# Shaping an antibody around a tyrosine of a CopC domain

Let us begin with a tyrosine, whose ring offers a surface to lie against and whose hydroxyl offers a hydrogen bond. It sits beside a methionine and an arginine in a loop of our target, a CopC domain-containing protein from Candidatus Rokubacteria bacterium. Every structure and binding change here comes from computation, not experiment.

Here is the target: MTALVLLPVEVGAHAFVRRTEPRMSANLAESPSQVRIWFDGPVERMYLDVRVESEDKRRVDKTDARLNPDDDTLVEVGLPRLPPGRYRVFWSVVARDGHKREGSFSFLVK

And here is our starting antibody Fv: VH: EVQLQQSGAELVRAGSSVKMSCKASGYTSTFSSINWVKQRPGQGLEWIGYIFPKHDLIKYNEKFKGKTTLTVDKSSSTAYMQLRSLTSEDSAVYFCARTELLSNYVVMEYWGQGTTLTVSS VL: DIQMTQTTSSLSASLGDRVTISCRASQDVNDYLNWYQQKPDGTVKLLIYYAKKLHSGVPSRFSGSGSGTDYSLTISNLEQEDIATYFCQQQRGSPLTFGGGTKLEIK

In silico complex, binder last:
Amino acid sequence: MTALVLLPVEVGAHAFVRRTEPRMSANLAESPSQVRIWFDGPVERMYLDVRVESEDKRRVDKTDARLNPDDDTLVEVGLPRLPPGRYRVFWSVVARDGHKREGSFSFLVK
Amino acid sequence: EVQLQQSGAELVRAGSSVKMSCKASGYTSTFSSINWVKQRPGQGLEWIGYIFPKHDLIKYNEKFKGKTTLTVDKSSSTAYMQLRSLTSEDSAVYFCARTELLSNYVVMEYWGQGTTLTVSS
Amino acid sequence: DIQMTQTTSSLSASLGDRVTISCRASQDVNDYLNWYQQKPDGTVKLLIYYAKKLHSGVPSRFSGSGSGTDYSLTISNLEQEDIATYFCQQQRGSPLTFGGGTKLEIK
């Protein structure tokens, strides 16, 4: 009988990403059609950004980052068909408590 | 009471640059960004972009990205917009508008009086 | 970009009338839709945010309605001070965009 205690986040105190698609460091057989990032709380629609870069630092996303209309914890950005390679997602949000959060993660398209 | 005081009307030559200001007074909110909006005579409103001083965030409407530079002097609570390579298409009234958090929505609540820019040939 | 359309550019009504100003978005804006009033002197004020929420200090004769792509601003019991141009503005996505405005005149 353990009182449920939420484990502390890693050092850095950035926004708590709850889930991503693609998963962080995923090796994908197919090019994903979008990036989705679920946060542990709601984020501000006006102050978000998500960009995806190829290994050569070229931006490859559709520049359409948005908050999901039915889930204010879910941020999405569209992707074209990506050639095989490694990609890095950079994200920035302002949480409803007023704090700015940012981070990055990668995925591989085989 | 939050007030936004914009700098006075400008008459400038085509090809030059202009820098206008928007000074905020009143209390400061963690959700306060200064937005800029263009209104040409007989036309609607166009959003230019915002500057969010607390987080050092700037976002431009892509249409204006090569035309405008947004800055802020945090010590005087004054935002600035510089327009360069002026043409007659830049003749307009320019508003600044400050966002606030209203019932969990960030919205442009307070508007300045507008700065009229006239670009002569 | 999400285009906002106010097909009625000018509208005339009598004092005491009920008027409705329409706004259509090119795609669903999910109630992230605001209404602004611009007085003849150029002064701009927020009236309605999030489609239906009345901003503090705005008279209750103003109301917002609609959903999805179709929104409306209604002014009941029209008063002289309501002479203005009314703009809708979407905030679902960037860039923020405005309708072309509806100028309200008293006959």

H: and L: mark the antibody's heavy and light chains, and target residues carry no prefix. Numbering is sequential along each chain.

At the start, H:S33, H:Y50, H:F52 and H:T99 gather around that tyrosine, Y47, while L:Y32 holds R45. Each design is made from the best so far, which we call the template.

## 1. H:F52L

Our first mutation, H:F52L, gives a better predicted binder and becomes the template. Leucine rests against Y47 as phenylalanine did, and H:F31 now packs there too. Perhaps a smaller side chain in this CDR-H2 position lets its neighbors settle around the tyrosine.

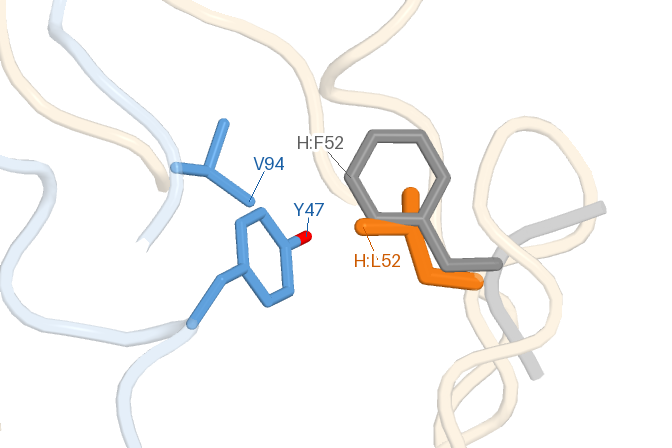
H:F52L beside Y47 and V94, with the old side chain gray, the new one orange and target residues blue. Here and below, any dashes link polar atoms that lie close in one sampled model; a bond that most other predictions lack is treated as absent in the text.

## 2. H:L57F

With H:L57F, computed binding is essentially unchanged, so the template stays. Leucine only grazes Y47, whereas phenylalanine reaches Y47, L48, S92 and V94. The contacts do not explain why that broader footprint brings no gain.

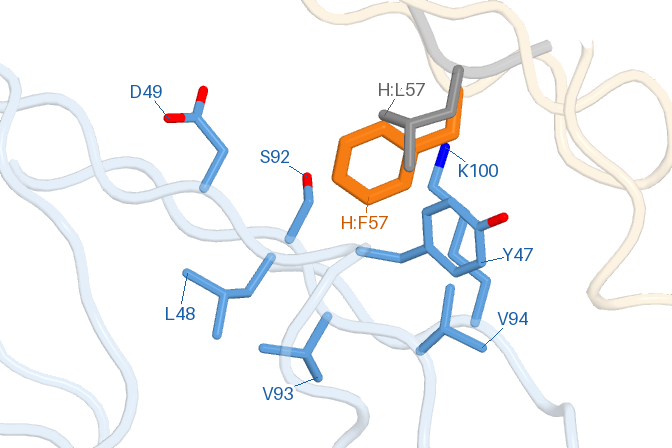
H:L57F among Y47, L48, S92 and V94.

## 3. H:N35D/H:L52I/L:Y32R

H:N35D/H:L52I/L:Y32R is predicted to bind far more weakly. No reliable pose emerges. In the template, L:Y32 hydrogen-bonds to R45, so an arginine there might repel its partner, though we cannot separate the three mutations.

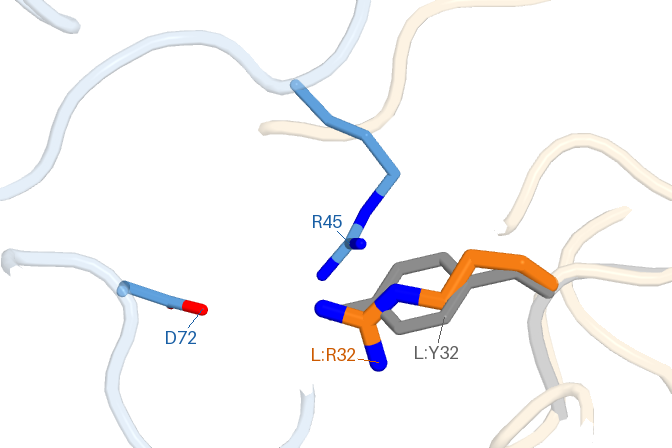
L:Y32R near R45 and D72, laid onto the template's pose.

## 4. H:H55D/H:V106K/L:Q91M

Computed binding goes down sharply with H:H55D/H:V106K/L:Q91M, and the antibody's placement becomes uncertain. H:H55 normally touches V94 and K100 and bonds to the G98 backbone, while H:V106 lies against E44, M46 and Y47. Burying new charges in these spots may be costly.

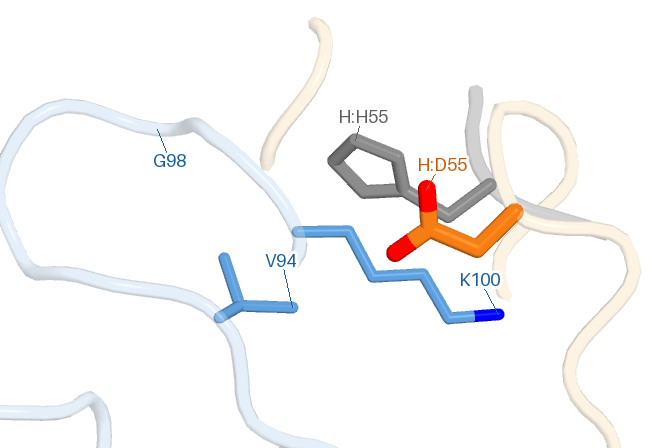
H:H55D with V94, G98 and K100, overlaid on the template's pose.

## 5. H:Y50L/H:L57T/H:T99F

H:Y50L/H:L57T/H:T99F is a poorer predicted binder. H:L50 and H:F99 still touch Y47, but the hydrogen bonds from H:Y50 to the M46 backbone and from H:T99 to Y47 are gone. Here, nonpolar contact apparently fails to make up the difference.

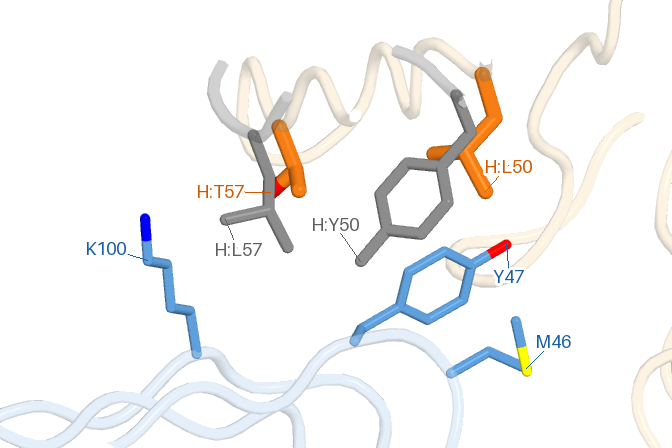
H:Y50L and H:L57T with M46, Y47 and K100.

## 6. H:F31D/H:H55L/H:V106P

H:F31D/H:H55L/H:V106P is expected to hurt badly, and yields no dependable pose. It removes the H:F31 ring from Y47 and G98, the histidine that bonds to G98, and the valine beside M46. Any of these could matter.

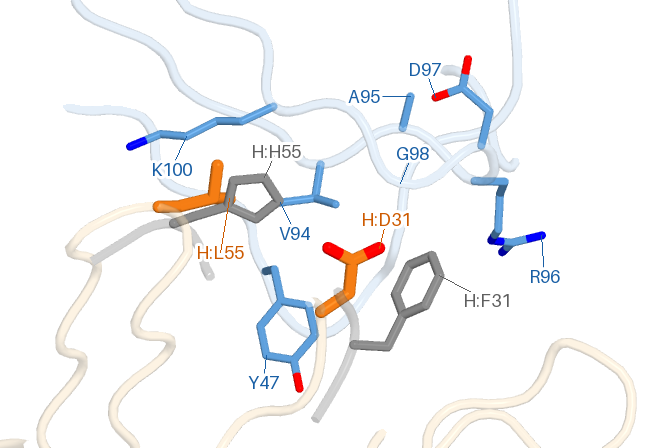
H:F31D and H:H55L near Y47, V94 and G98, placed on the template's pose.

## 7. H:F31V

H:F31V leaves predicted binding about level, and we keep the phenylalanine. Valine preserves the backbone hydrogen bond to Y47 and leans on E44 and Y47, though it leaves G98. A smaller hydrophobic residue seems adequate in this CDR-H1 position.

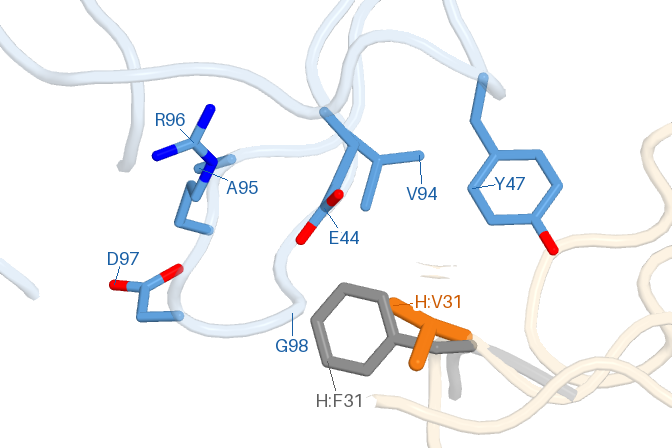
H:F31V beside E44, Y47 and G98.

## 8. L:R92L

Turning to CDR-L3, L:R92L is predicted to strengthen binding, and we carry it forward. A backbone hydrogen bond to R45 disappears, and leucine merely brushes R45, R66 and P69. Elsewhere, H:K59 gains a bond to the L48 backbone. The benefit plausibly comes from removing a positive charge near the target's arginines.

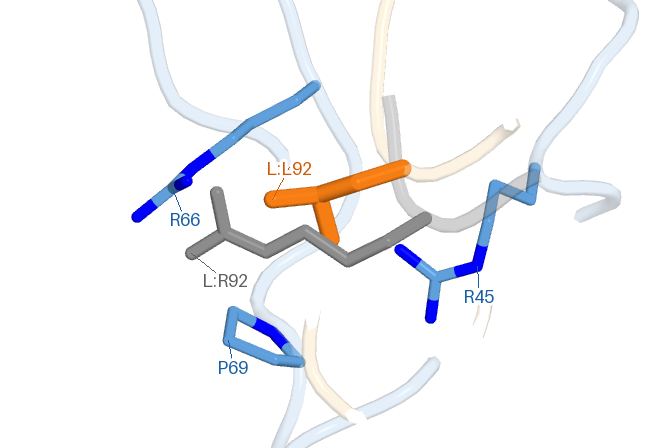
L:R92L near R45, R66 and P69.

## 9. H:L57F/H:T99M/L:N30Y

Computed binding goes up with H:L57F/H:T99M/L:N30Y, our new template. H:F57 extends from K100 across Y47, L48, S92 and V94. H:M99 keeps contact with M46 but gives up threonine's bond to Y47, and L:Y30 stays on P69. L:Q91 and L:L96 also close in on M46. Since H:L57F alone was neutral earlier, the gain probably involves its companions or the changed template.

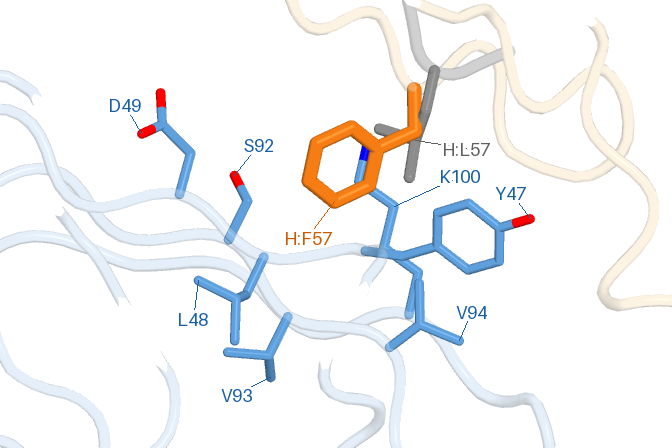
H:L57F with Y47, L48, S92, V94 and K100.

## 10. H:M99I

H:M99I is predicted to weaken binding. Both side chains touch M46, but nearby in CDR-H3, H:V106 loses Y47. Isoleucine branches close to the backbone and may fit less easily than flexible methionine.

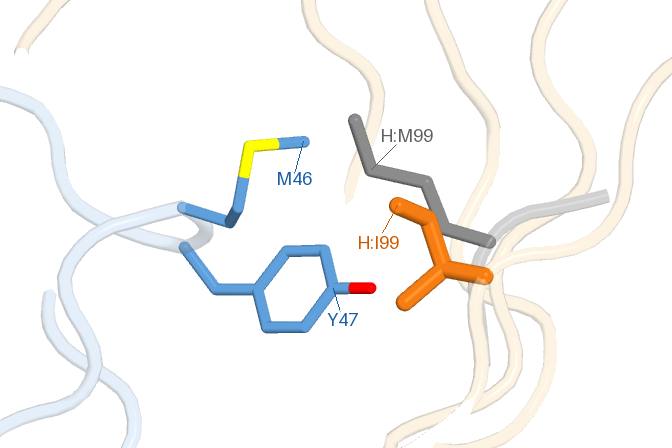
H:M99I beside M46 and Y47.

## 11. H:S32N/H:S33G/L:Y32M

H:S32N/H:S33G/L:Y32M makes a much poorer predicted binder. H:G33 bonds to Y47 through its backbone but loses serine's packing, and L:M32 touches R45 without tyrosine's hydrogen bond. H:N32 remains peripheral, so the other two mutations are the likelier causes.

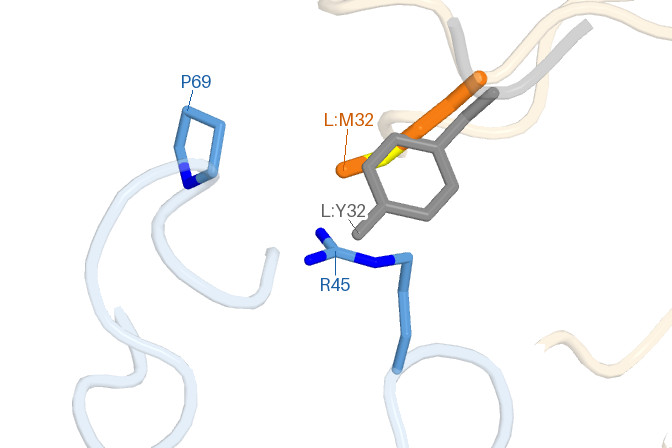
L:Y32M with R45 and P69.

## 12. H:S33H/L:Y32L/L:S94T

For H:S33H/L:Y32L/L:S94T, computed binding falls steeply. The complex cannot be placed with confidence, so we reason from the template: histidine may crowd Y47 where serine fits, and leucine has no hydroxyl to offer R45.

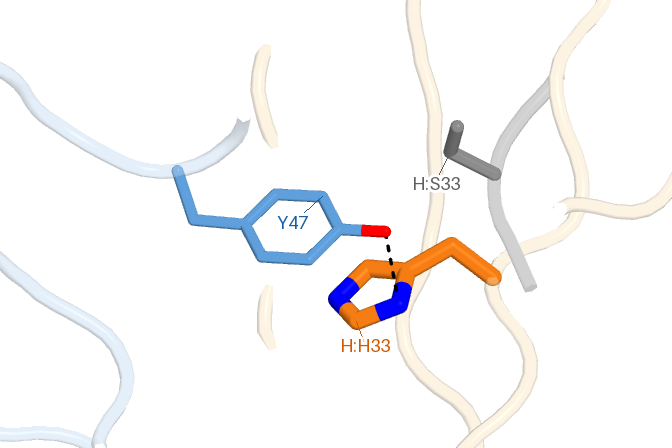
H:S33H beside Y47, superimposed on the template's pose.

## 13. H:F31D

On its own, H:F31D is predicted to weaken binding greatly. Phenylalanine lies against E44, Y47, R96 and G98, whereas aspartate holds no lasting contact, not even the backbone bond to Y47. Recall that valine was tolerated. The position seems to need hydrophobic character, and E44 may also repel an acid.

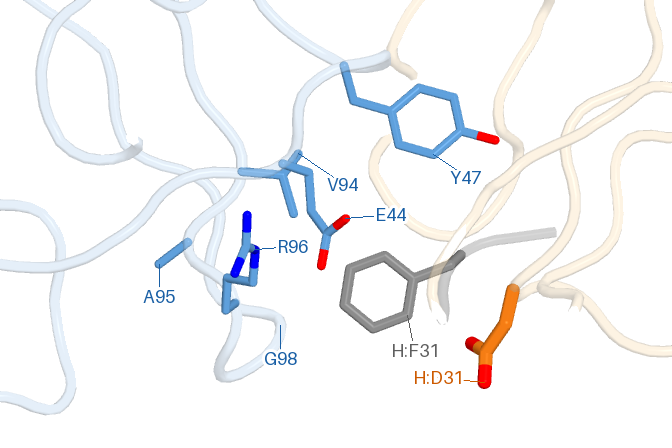
H:F31D among E44, Y47, R96 and G98.

## 14. H:L52I/H:S103N/L:L96Q

H:L52I/H:S103N/L:L96Q is predicted to bind more tightly and becomes the template. Locally, little changes: H:I52 stays on Y47, L:Q96 stays on M46, and H:N103, like the serine, has no stable partner. Around them, H:S33 adds a backbone bond to Y47, H:M99 shifts from M46 to Y47, and H:F31 trades packing on Y47 for V94. That resettling may explain the gain, but no single mutation can claim it.

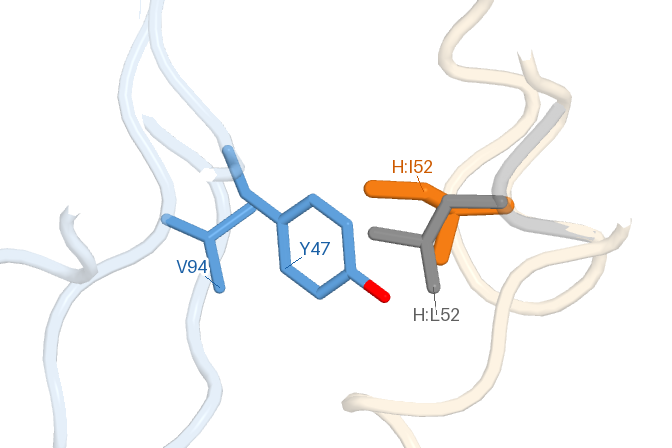
H:L52I next to Y47 and V94.

## 15. H:H55L/H:V106P/L:G93S

H:H55L/H:V106P/L:G93S is expected to hurt. H:L55 keeps V94 but loses the bond to G98, and H:P106 exchanges Y47 for R45. New hydrogen bonds, including one from L:S93 to the D64 backbone, apparently do not compensate.

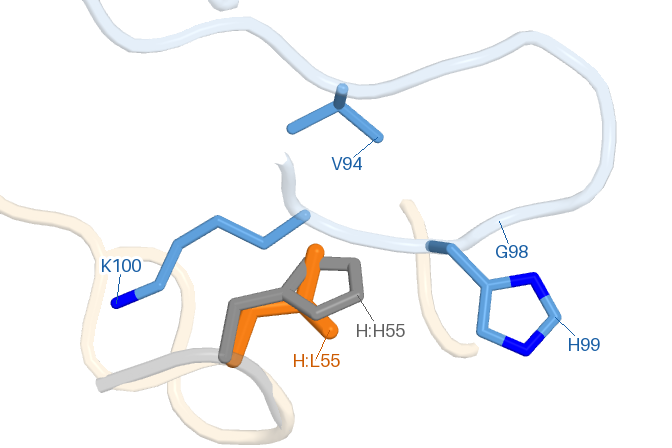
H:H55L with V94, G98 and K100.

## 16. H:H55L/L:Q91S/L:P95S

H:H55L/L:Q91S/L:P95S is a far poorer predicted binder. Again the G98 bond goes, and now L:S91 lets go of M46, while L:S95 remains at the fringe near T63. The drop exceeds that of the previous design, suggesting that the mutations accompanying H:H55L matter.

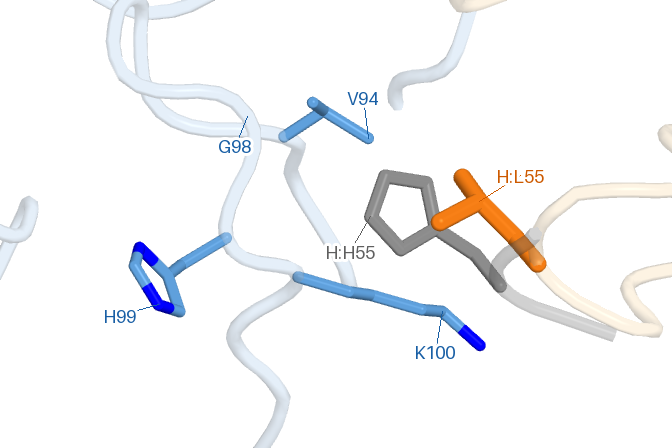
H:H55L near V94, G98, H99 and K100.

## 17. L:Y30F/L:Y32F/L:S94Y

With L:Y30F/L:Y32F/L:S94Y, computed binding goes down. The phenylalanines still meet P69 and R45, but L:F32 cannot hydrogen-bond to R45. L:Y94 touches T63 and loses serine's backbone pairing with A65. The missing polar contacts are a plausible cause.

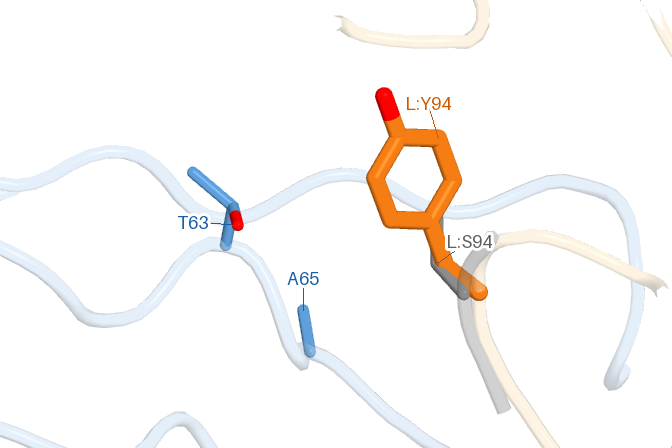
L:S94Y beside T63 and A65.

## 18. L:Q91S

L:Q91S alone is predicted to bind much more weakly. Glutamine lies against M46, whereas the shorter serine scarcely reaches M46 or R45. It probably leaves a gap beside the methionine, which could also account for much of the loss in design 16.

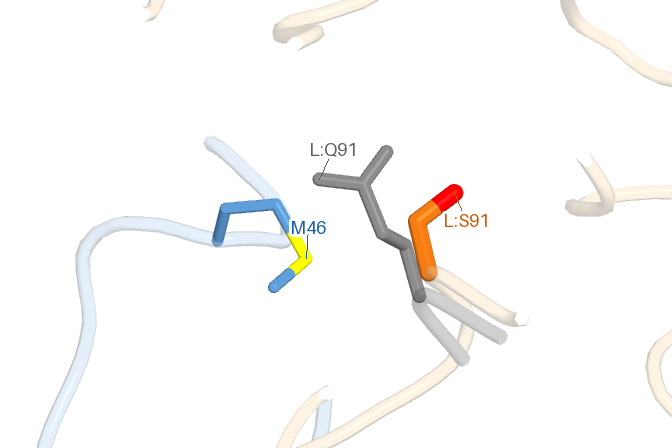
L:Q91S next to M46.

## What this target wants

Our best is design 14, a far better predicted binder than the start. It carries H:F52I/H:L57F/H:T99M/H:S103N/L:N30Y/L:R92L/L:L96Q.

Its sequence is: VH: EVQLQQSGAELVRAGSSVKMSCKASGYTSTFSSINWVKQRPGQGLEWIGYIIPKHDFIKYNEKFKGKTTLTVDKSSSTAYMQLRSLTSEDSAVYFCARMELLNNYVVMEYWGQGTTLTVSS VL: DIQMTQTTSSLSASLGDRVTISCRASQDVYDYLNWYQQKPDGTVKLLIYYAKKLHSGVPSRFSGSGSGTDYSLTISNLEQEDIATYFCQQQLGSPQTFGGGTKLEIK

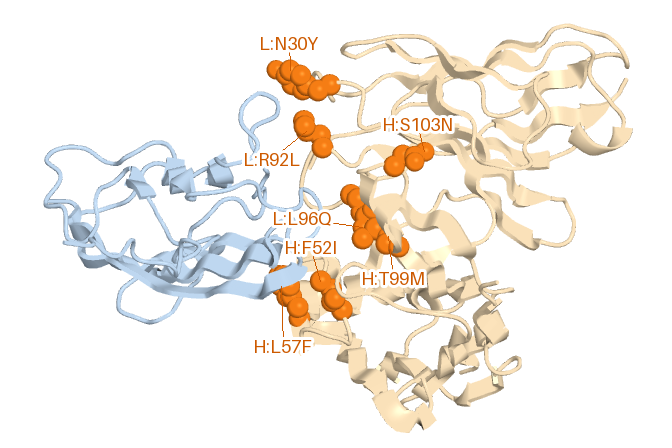
The whole final complex, with the target pale blue, the binder pale orange and side chains that differ from the start as orange spheres.

So what do we take away? The predictions favor a close fit around R45, M46 and Y47. Single mutations give the clearest lessons: a hydrophobic residue at H:31, an aliphatic one over phenylalanine at H:52, methionine over isoleucine at H:99, glutamine's reach at L:91, and leucine over arginine at L:92.

Combined mutations suggest, less firmly, keeping the side chains that form hydrogen bonds: small H:S33 to Y47, H:Y50 to the M46 backbone, H:H55 to the G98 backbone, and L:Y32 to R45. H:F57 broadens the interface, although that alone brings no computed gain.

Above all, the predictions argue against an acid at H:31, a short serine at L:91, and giving up several of those hydrogen bonds in exchange for nonpolar contact.